Interviewer: How does a small binder hold a surface where greasy side chains lie among charged and polar ones? That is the problem posed by this site on a GntR family regulatory protein from Lactonifactor.

The target sequence, possibly a single domain, is: MFYNEKNIKRVKSLITSTNTANAVMDYLKEQIINGGYKPGEKINIDELSKEIQISKIPIREALMQLQPIGLVDYTANVGMRVAAIDNDEAADILEVLSLLTGREYTLGRLKADGAMSVYQELMGYANICSNSHLKEVIQIYSNQLLLWREE

The starting 66-residue minibinder is: MKSLDELSEEEYTELMDGAIKALEELVEKAKAEGNEKLAKVYEIEKRNFEMQKAQYLALRYFLRNQ

Computed backbone of the complex, before any changes:
Amino acid sequence: MFYNEKNIKRVKSLITSTNTANAVMDYLKEQIINGGYKPGEKINIDELSKEIQISKIPIREALMQLQPIGLVDYTANVGMRVAAIDNDEAADILEVLSLLTGREYTLGRLKADGAMSVYQELMGYANICSNSHLKEVIQIYSNQLLLWREE
Amino acid sequence: MKSLDELSEEEYTELMDGAIKALEELVEKAKAEGNEKLAKVYEIEKRNFEMQKAQYLALRYFLRNQ
């Protein structure tokens, strides 16, 4: 019988803080990409823990995973914030994306068409990309463009 | 208790279905308590287990049909 005491314990062990942290990371990524946070907005782990009703450990782990993909910044004495990208950084990112796609993406186009329009075009390219590493890099940089703060 | 690598396909599937069912119950509980954010987190966790199970079964099918 798969539902005996051993199987119940094994099932519960699969729902670990690590697996929950991965789900929280995906949830927060979705919130950031969909505009649930503004660029540069402070993230308070205690408040987030209370809002979601999940302990601070998986939340902290999730935020640490978002940092290397450029969606969250940690600054000593300031804490965690949603990333914010200025014009110079956006232009640098667009230069990389232009090289990767063979298309021309410029800050001027970003300003003219808006970040969401450019993002969706890039996701269209990524969705048909057979090279999984190329797809991933395009997705990472394209997600960061949504945090562009026009000055 | 066997490692996940040592489980039969049937044992693995039953374990994953158990985790998925437990998460379905957590989703329903969170919704009943009005906690839509927690429910969404559990829904994402459930989908991650579903994807893991699907990838496992696809690999087992491929290896059997080489």
């Amino acid at each position: 019988m798969f539902y005996n005491e051993k199987n119940i314990k094994r099932v519960k062990s699969l729902i670990t803080s690590t697996n929950t942290a991965n789900a929280v990371m995906d949830y927060l990524k979705e919130q950031i990409i969909n505009g649930g946070y503004k660029p540069g907005e402070k993230i308070n782990i205690d408040e987030l823990s209370k809002e979601i009703q999940i302990s601070k450990i998986p939340i902290r782990e999730a935020l640490m995973q978002l940092q290397p993909i450029g969606l969250v910044d940690y600054t000593a004495n300031v804490g965690m914030r949603v990333a914010a990208i200025d014009n110079d950084e956006a232009a640098d990112i667009l230069e990389v994306l232009s090289l990767l796609t063979g298309r021309e993406y410029t800050l001027g186009r970003l300003k003219a068409d808006g970040a969401m329009s450019v993002y969706q075009e890039l996701m269209g390219y990524a969705n048909i990309c057979s090279n999984s590493h190329l797809k991933e890099v395009i997705q990472i940089y394209s997600n960061q463009l949504l945090l562009w703060r026009e000055e | 208790m066997k490692s996940l690598d040592e489980l039969s396909e049937e044992e693995y599937t039953e374990l994953m279905d158990g985790a998925i069912k437990a998460l379905e119950e957590l989703v329903e509980k969170a919704k009943a308590e009005g906690n839509e954010k927690l429910a969404k987190v559990y829904e994402i966790e459930k989908r991650n287990f579903e994807m893991q199970k699907a990838q496992y079964l696809a690999l087992r099918y491929f290896l059997r049909n080489q």

Designer: Its two helices must cover the greasy patches without stranding polar groups. Every structure and outcome here is a computed prediction, unconfirmed by experiment.

Interviewer: Start with G18V/L38Y. Binder Gly18 grazes target Val11, and Leu38 packs against target Ile52 and Ile54. Does this undermine the predicted binding?

Designer: Yes, severely. No credible complex emerges, perhaps because either larger side chain crowds the interface.

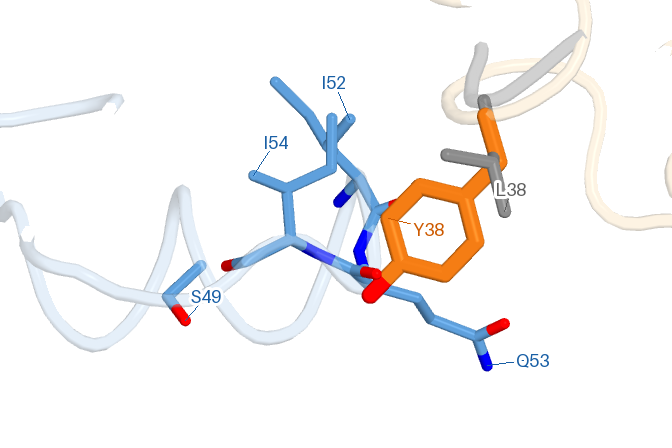
L38Y overlaid on the earlier pose near target Ile52 and Ile54, with the old side chain gray, the new one orange and target residues blue. Here and below, any dashes link polar atoms that lie close in one sampled model; only those that persist from model to model count as bonds in the text.

Interviewer: In E14W/E45R, binder Glu14 brushes target Phe2, while Glu45 meets target Asn19 and Ala23 and hydrogen-bonds to Thr20. Is the modelled grip weaker or stronger?

Designer: Much weaker, with no reliable pose. Arginine may be too long for that polar patch, though the tryptophan could also be responsible.

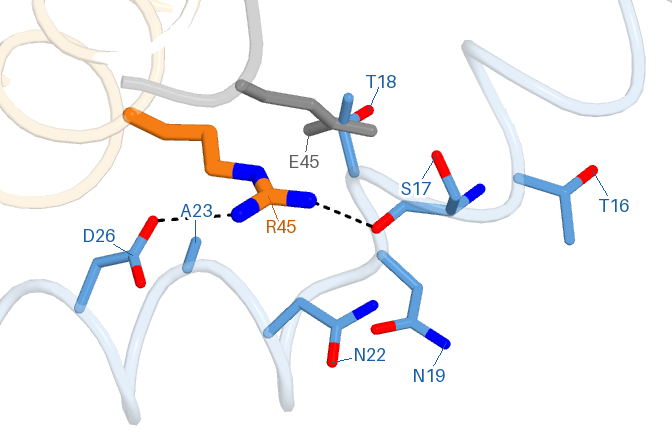
E45R beside target Asn19 and Ala23.

Interviewer: With A22L/F62Y, binder Ala22 hardly reaches target Val11 and Ile15, and Phe62 has no steady partner. Does the variant retain less predicted affinity?

Designer: No, it holds more, and becomes the incumbent, the best design so far. Leu22 packs against both residues, and binder Leu4 gains target Leu14. Tyr62 stays uninvolved, so filling a hydrophobic gap is the likelier cause.

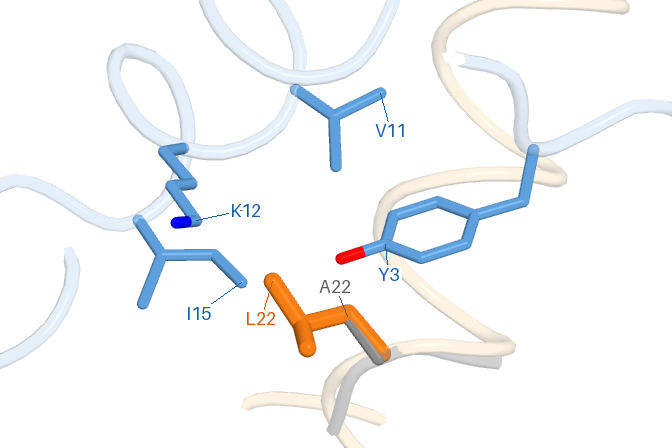
A22L beside target Val11 and Ile15.

Interviewer: L22F/R47K replaces that leucine and binder Arg47, which skims target Asp26 and Glu30. Could the predicted hold tighten?

Designer: No, it stays similar, and the incumbent remains. Phe22 adds contact with target Lys12, while Lys47 finds no steady partner. The patch seems to tolerate a ring.

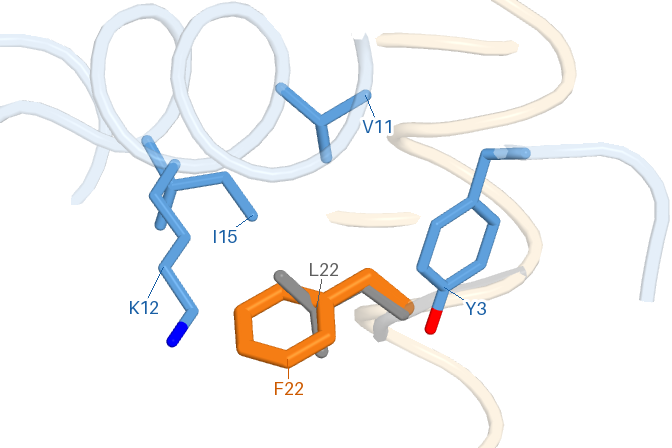
L22F near target Val11, Lys12 and Ile15.

Interviewer: For K2D/V41H, binder Lys2 makes a backbone hydrogen bond to target Arg10, and Val41 nestles among target Ala23, Tyr27 and Ile54. Better, worse or a tie in the prediction?

Designer: Far worse, without a convincing pose. Histidine may be too large and polar for valine's niche, but its effect isn't isolated.

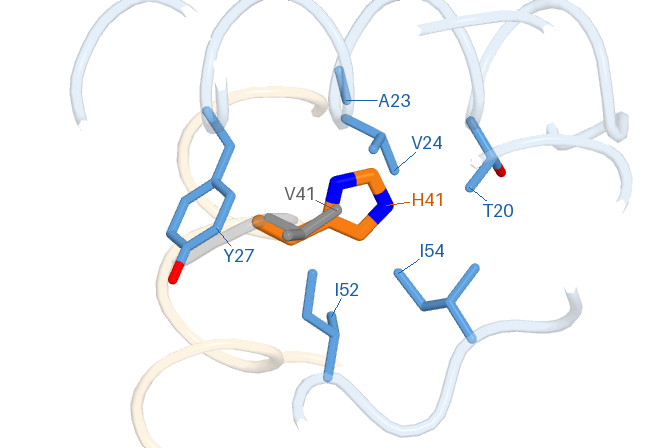
V41H overlaid on the earlier pose among target Ala23, Tyr27 and Ile54.

Interviewer: L22Q/L38T changes two binder leucines, one on target Val11 and Ile15, the other on Ile54. Is the target expected to be bound less tightly?

Designer: Yes, less tightly. Gln22 keeps only Ile15. Thr38 shifts to target Ile52 and hydrogen-bonds to its backbone, while binder Asn35 loses its bond there. Reduced hydrophobic cover probably explains the decline.

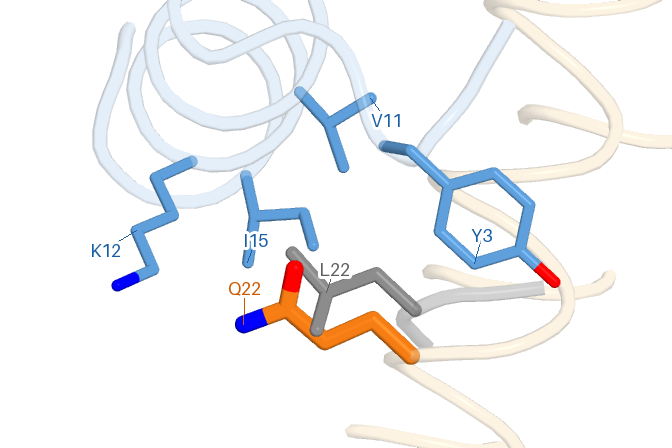
L22Q near target Val11 and Ile15.

Interviewer: Take V41L/I44M/F49I. Binder Val41 occupies its niche, Ile44 lies on target Ala23, Asp26 and Tyr27, and Phe49 on target Leu14. Does this undercut the incumbent's modelled binding?

Designer: Yes, badly, leaving no dependable pose. All three remain hydrophobic, so shape apparently matters somewhere in this group.

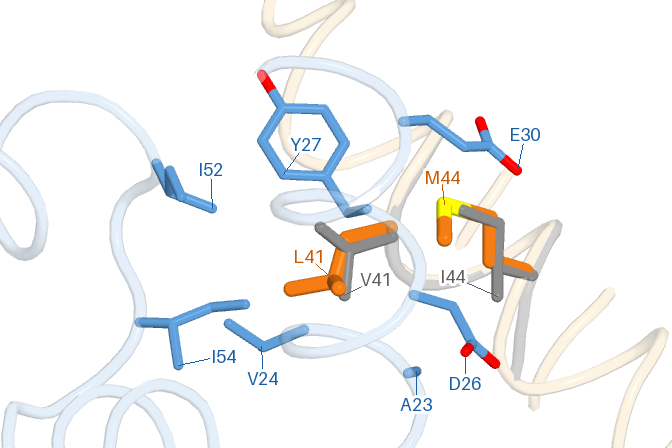
V41L/I44M overlaid on the earlier pose near target Ala23, Tyr27 and Ile54.

Interviewer: In E14D/E45I, binder Glu14 lightly touches target Met1 and Asn7, and Glu45 rests on target Asn19 and Ala23. Does the predicted grip weaken or strengthen?

Designer: It weakens. Asp14 has no steady contact, and Ile45 packs on target Thr20 and Ala23, leaving Asn19. Binder Val41 also loses Ala23, and Asn48 its hydrogen bond to target Asp26. Isoleucine may suit these polar surroundings poorly.

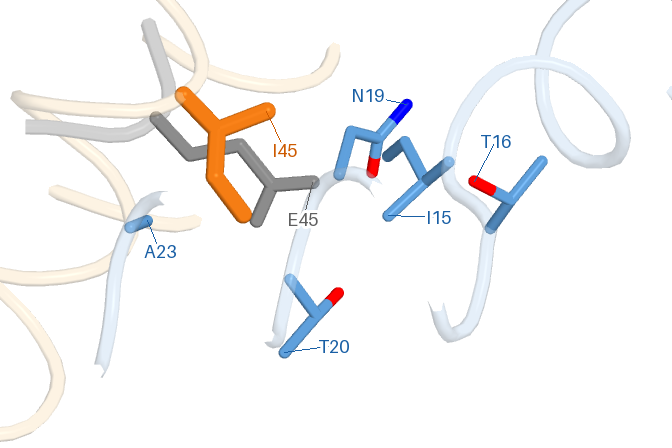
E45I near target Asn19, Thr20 and Ala23.

Interviewer: With L15Q/G18Y, binder Leu15 covers target Arg10, Val11 and Leu14, while Gly18 just reaches target Tyr3 and Val11. Is less affinity predicted?

Designer: Yes, far less. Both new residues hydrogen-bond to target Asn7, and Tyr18 packs on Val11, but Gln15 abandons Val11 and Leu14. The new bonds apparently cannot offset lost packing or added bulk.

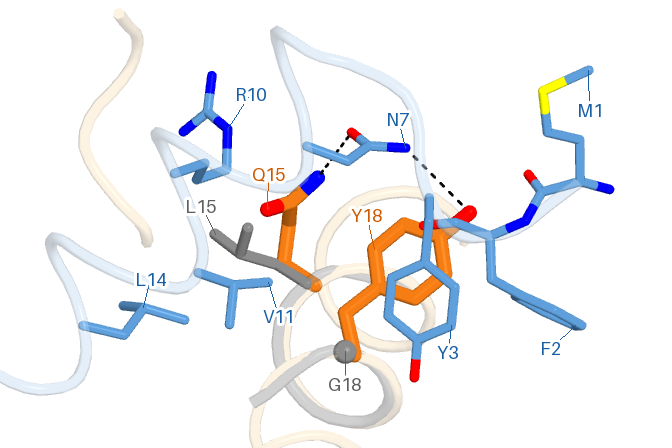
L15Q/G18Y near target Asn7, Arg10, Val11 and Leu14.

Interviewer: In E25D/E45N, binder Glu25 lacks a steady partner, and Glu45 sits on target Asn19 and Ala23. Could the modelled hold be tighter?

Designer: Yes, much tighter, making this the incumbent. Asp25 hydrogen-bonds to target Tyr3, and Asn45 to Asn19 while keeping Ala23. Binder Lys21 gains target Phe2, although Leu15 slips off target Val11 and Leu14. Shorter side chains may place their polar ends better, but the two edits cannot be separated.

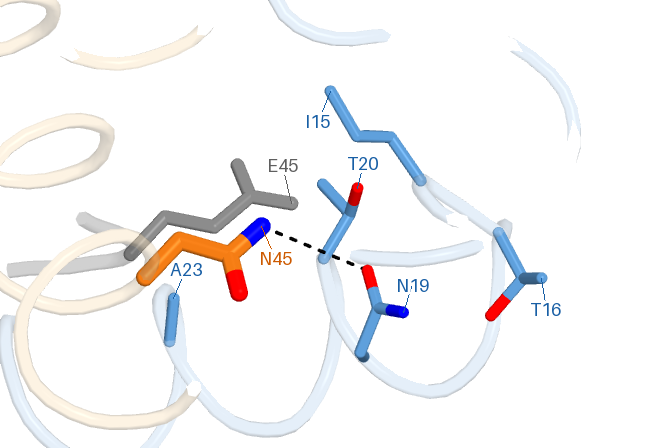
E45N beside target Asn19 and Ala23.

Interviewer: I44F/F49W alters binder Ile44, on target Ala23, Asp26 and Tyr27, and Phe49, now on target Leu14, Ile15 and Asn19. How does the prediction rate it?

Designer: Far worse, with no trustworthy pose. One or both larger rings may overfill the space.

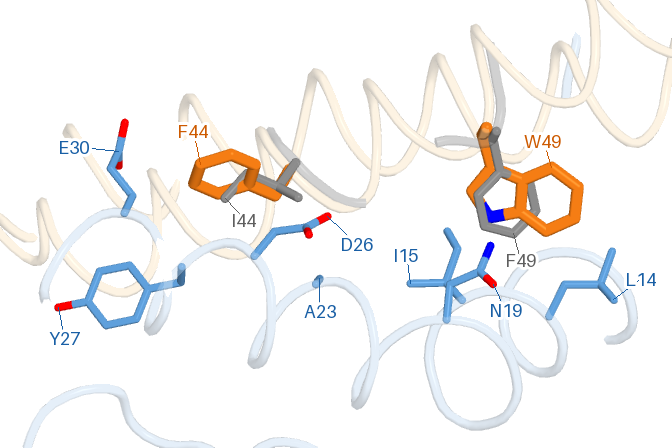
I44F/F49W near target Leu14, Ile15, Ala23 and Tyr27.

Interviewer: For D17E/A19S/N35D, binder Asp17 touches target Phe2, Ala19 touches target Leu14, and Asn35 hydrogen-bonds to the backbone of target Ile52. Will predicted binding be looser?

Designer: Yes, far looser, and the pose becomes uncertain. Aspartate lacks asparagine's side-chain hydrogen-bond donor, and serine puts a hydroxyl against leucine. Either could hurt.

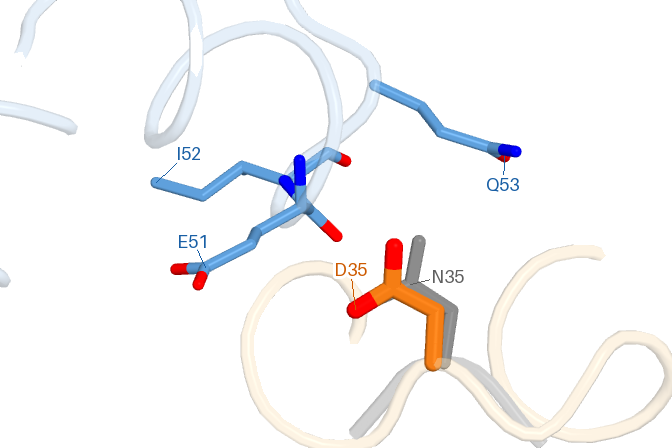
N35D overlaid on the earlier pose near target Glu51, Ile52 and Gln53.

Interviewer: K2H/N35Y/L38I changes binder Lys2, bonded to target Arg10, Asn35, bonded to target Ile52, and Leu38, on Ile52 and Ile54. Does it erode the modelled interface?

Designer: Yes, heavily, and no clear binding mode remains. Losing the amide or reshaping the leucine might disturb this end of the interface.

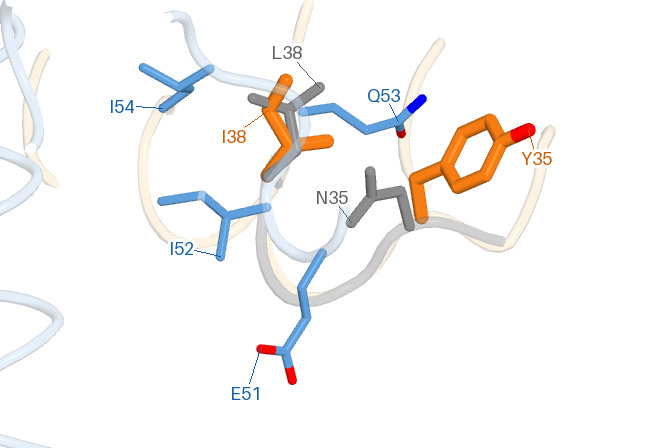
N35Y/L38I near target Ile52 and Ile54.

Interviewer: In A19Q/N48Q, binder Ala19 abuts target Leu14, and Asn48 grazes target Ala23 and Asp26. Stronger or weaker in the prediction?

Designer: Much weaker, with no settled pose. Leu14 may favor a small, nonpolar neighbor, though Gln48 could contribute too.

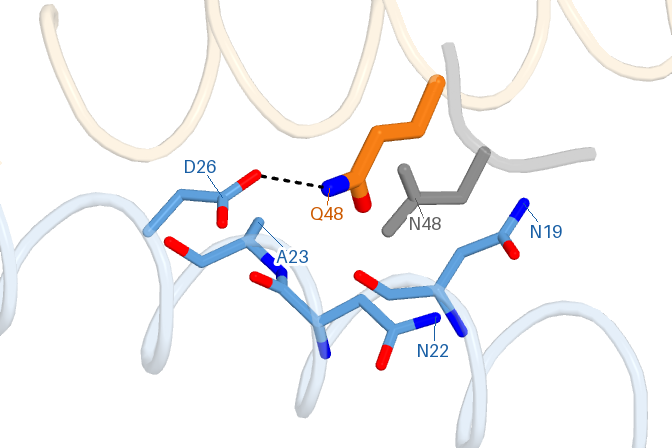
N48Q near target Ala23 and Asp26.

Interviewer: With M1Y/L26Y/K40R, binder Met1 lies on target Arg10, Leu26 has no steady contact, and Lys40 lies on target Tyr27. Does computed affinity fall?

Designer: No, it rises, and this becomes the incumbent. Tyr1 keeps Arg10 and hydrogen-bonds to its backbone, Tyr26 reaches target Ile15, and Arg40 keeps Tyr27 while forming a salt bridge with target Glu30. Greater reach plausibly helps, but no single edit can take the credit.

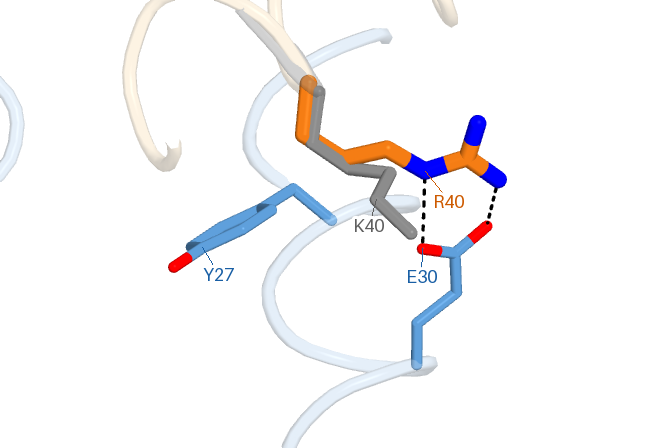
K40R beside target Tyr27 and Glu30.

Interviewer: For L22R/F49Y, binder Leu22 now meets target Tyr3, Val11, Lys12 and Ile15, and Phe49 meets target Leu14, Ile15 and Asn19. Could this tighten the predicted hold?

Designer: No, it loosens greatly, with no firm pose. Both edits bring polar groups onto greasy surface, and arginine may also be repelled by Lys12.

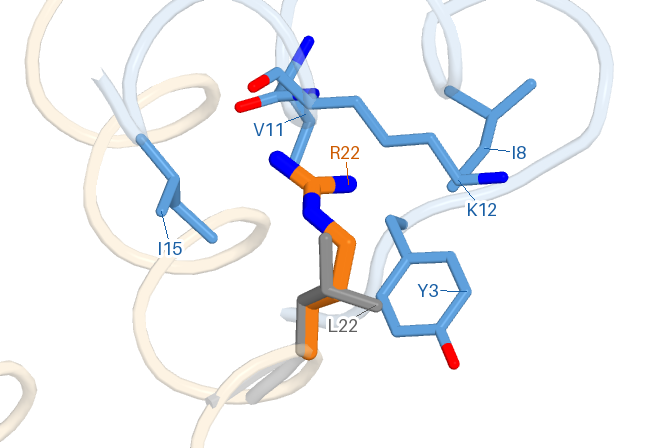
L22R overlaid on the earlier pose near target Val11, Lys12 and Ile15.

Interviewer: In A19M/K37W/N48I, binder Ala19 touches target Leu14, Lys37 rests on target Tyr27 and pairs with Glu51, and Asn48 skims target Ala23 and Asp26. Better, worse or level, as modelled?

Designer: Far worse, without a believable complex. Tryptophan cannot keep the salt bridge, and methionine may crowd Leu14, but the cause is unresolved.

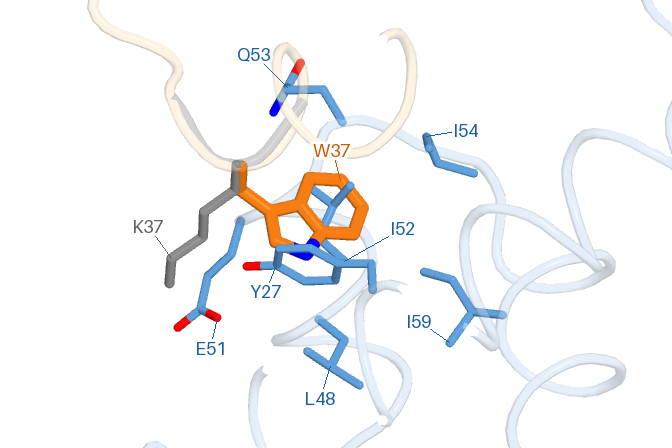
K37W overlaid on the earlier pose near target Tyr27 and Glu51.

Interviewer: Which design comes out best overall?

Designer: The one carrying M1Y/A22L/E25D/L26Y/K40R/E45N/F62Y, predicted to bind far better than the start, with a confidently modelled interface.

Its sequence is: YKSLDELSEEEYTELMDGAIKLLEDYVEKAKAEGNEKLARVYEINKRNFEMQKAQYLALRYYLRNQ

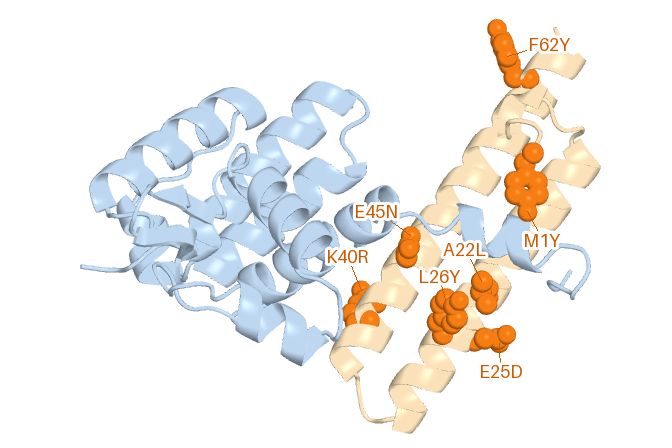
The final complex, with the target pale blue, the binder pale orange and side chains that differ from the start as orange spheres.

Interviewer: So what does this target want from a binder?

Designer: The predictions favor well-fitted hydrophobic residues on two patches. Around target Val11, Leu14 and Ile15, that means leucine or phenylalanine at binder position 22, a small Ala19, and Leu23, Tyr26 and Phe49. Across target Ala23, Tyr27 and Ile54, it means binder Leu38, Val41 and Ile44.

Nearby, they favor matched polar partners: binder Asp25 for target Tyr3, Asn45 for target Asn19, Lys37 and Arg40 for target Glu51 and Glu30, and Tyr1 and Lys2 at target Arg10.

They disfavor polar replacements at binder positions 15, 19, 22 and 41, bulk at 18, losing Asn35, and reshaping 38, 41, 44 or 49. Since every step combines edits, each single-position preference remains an inference.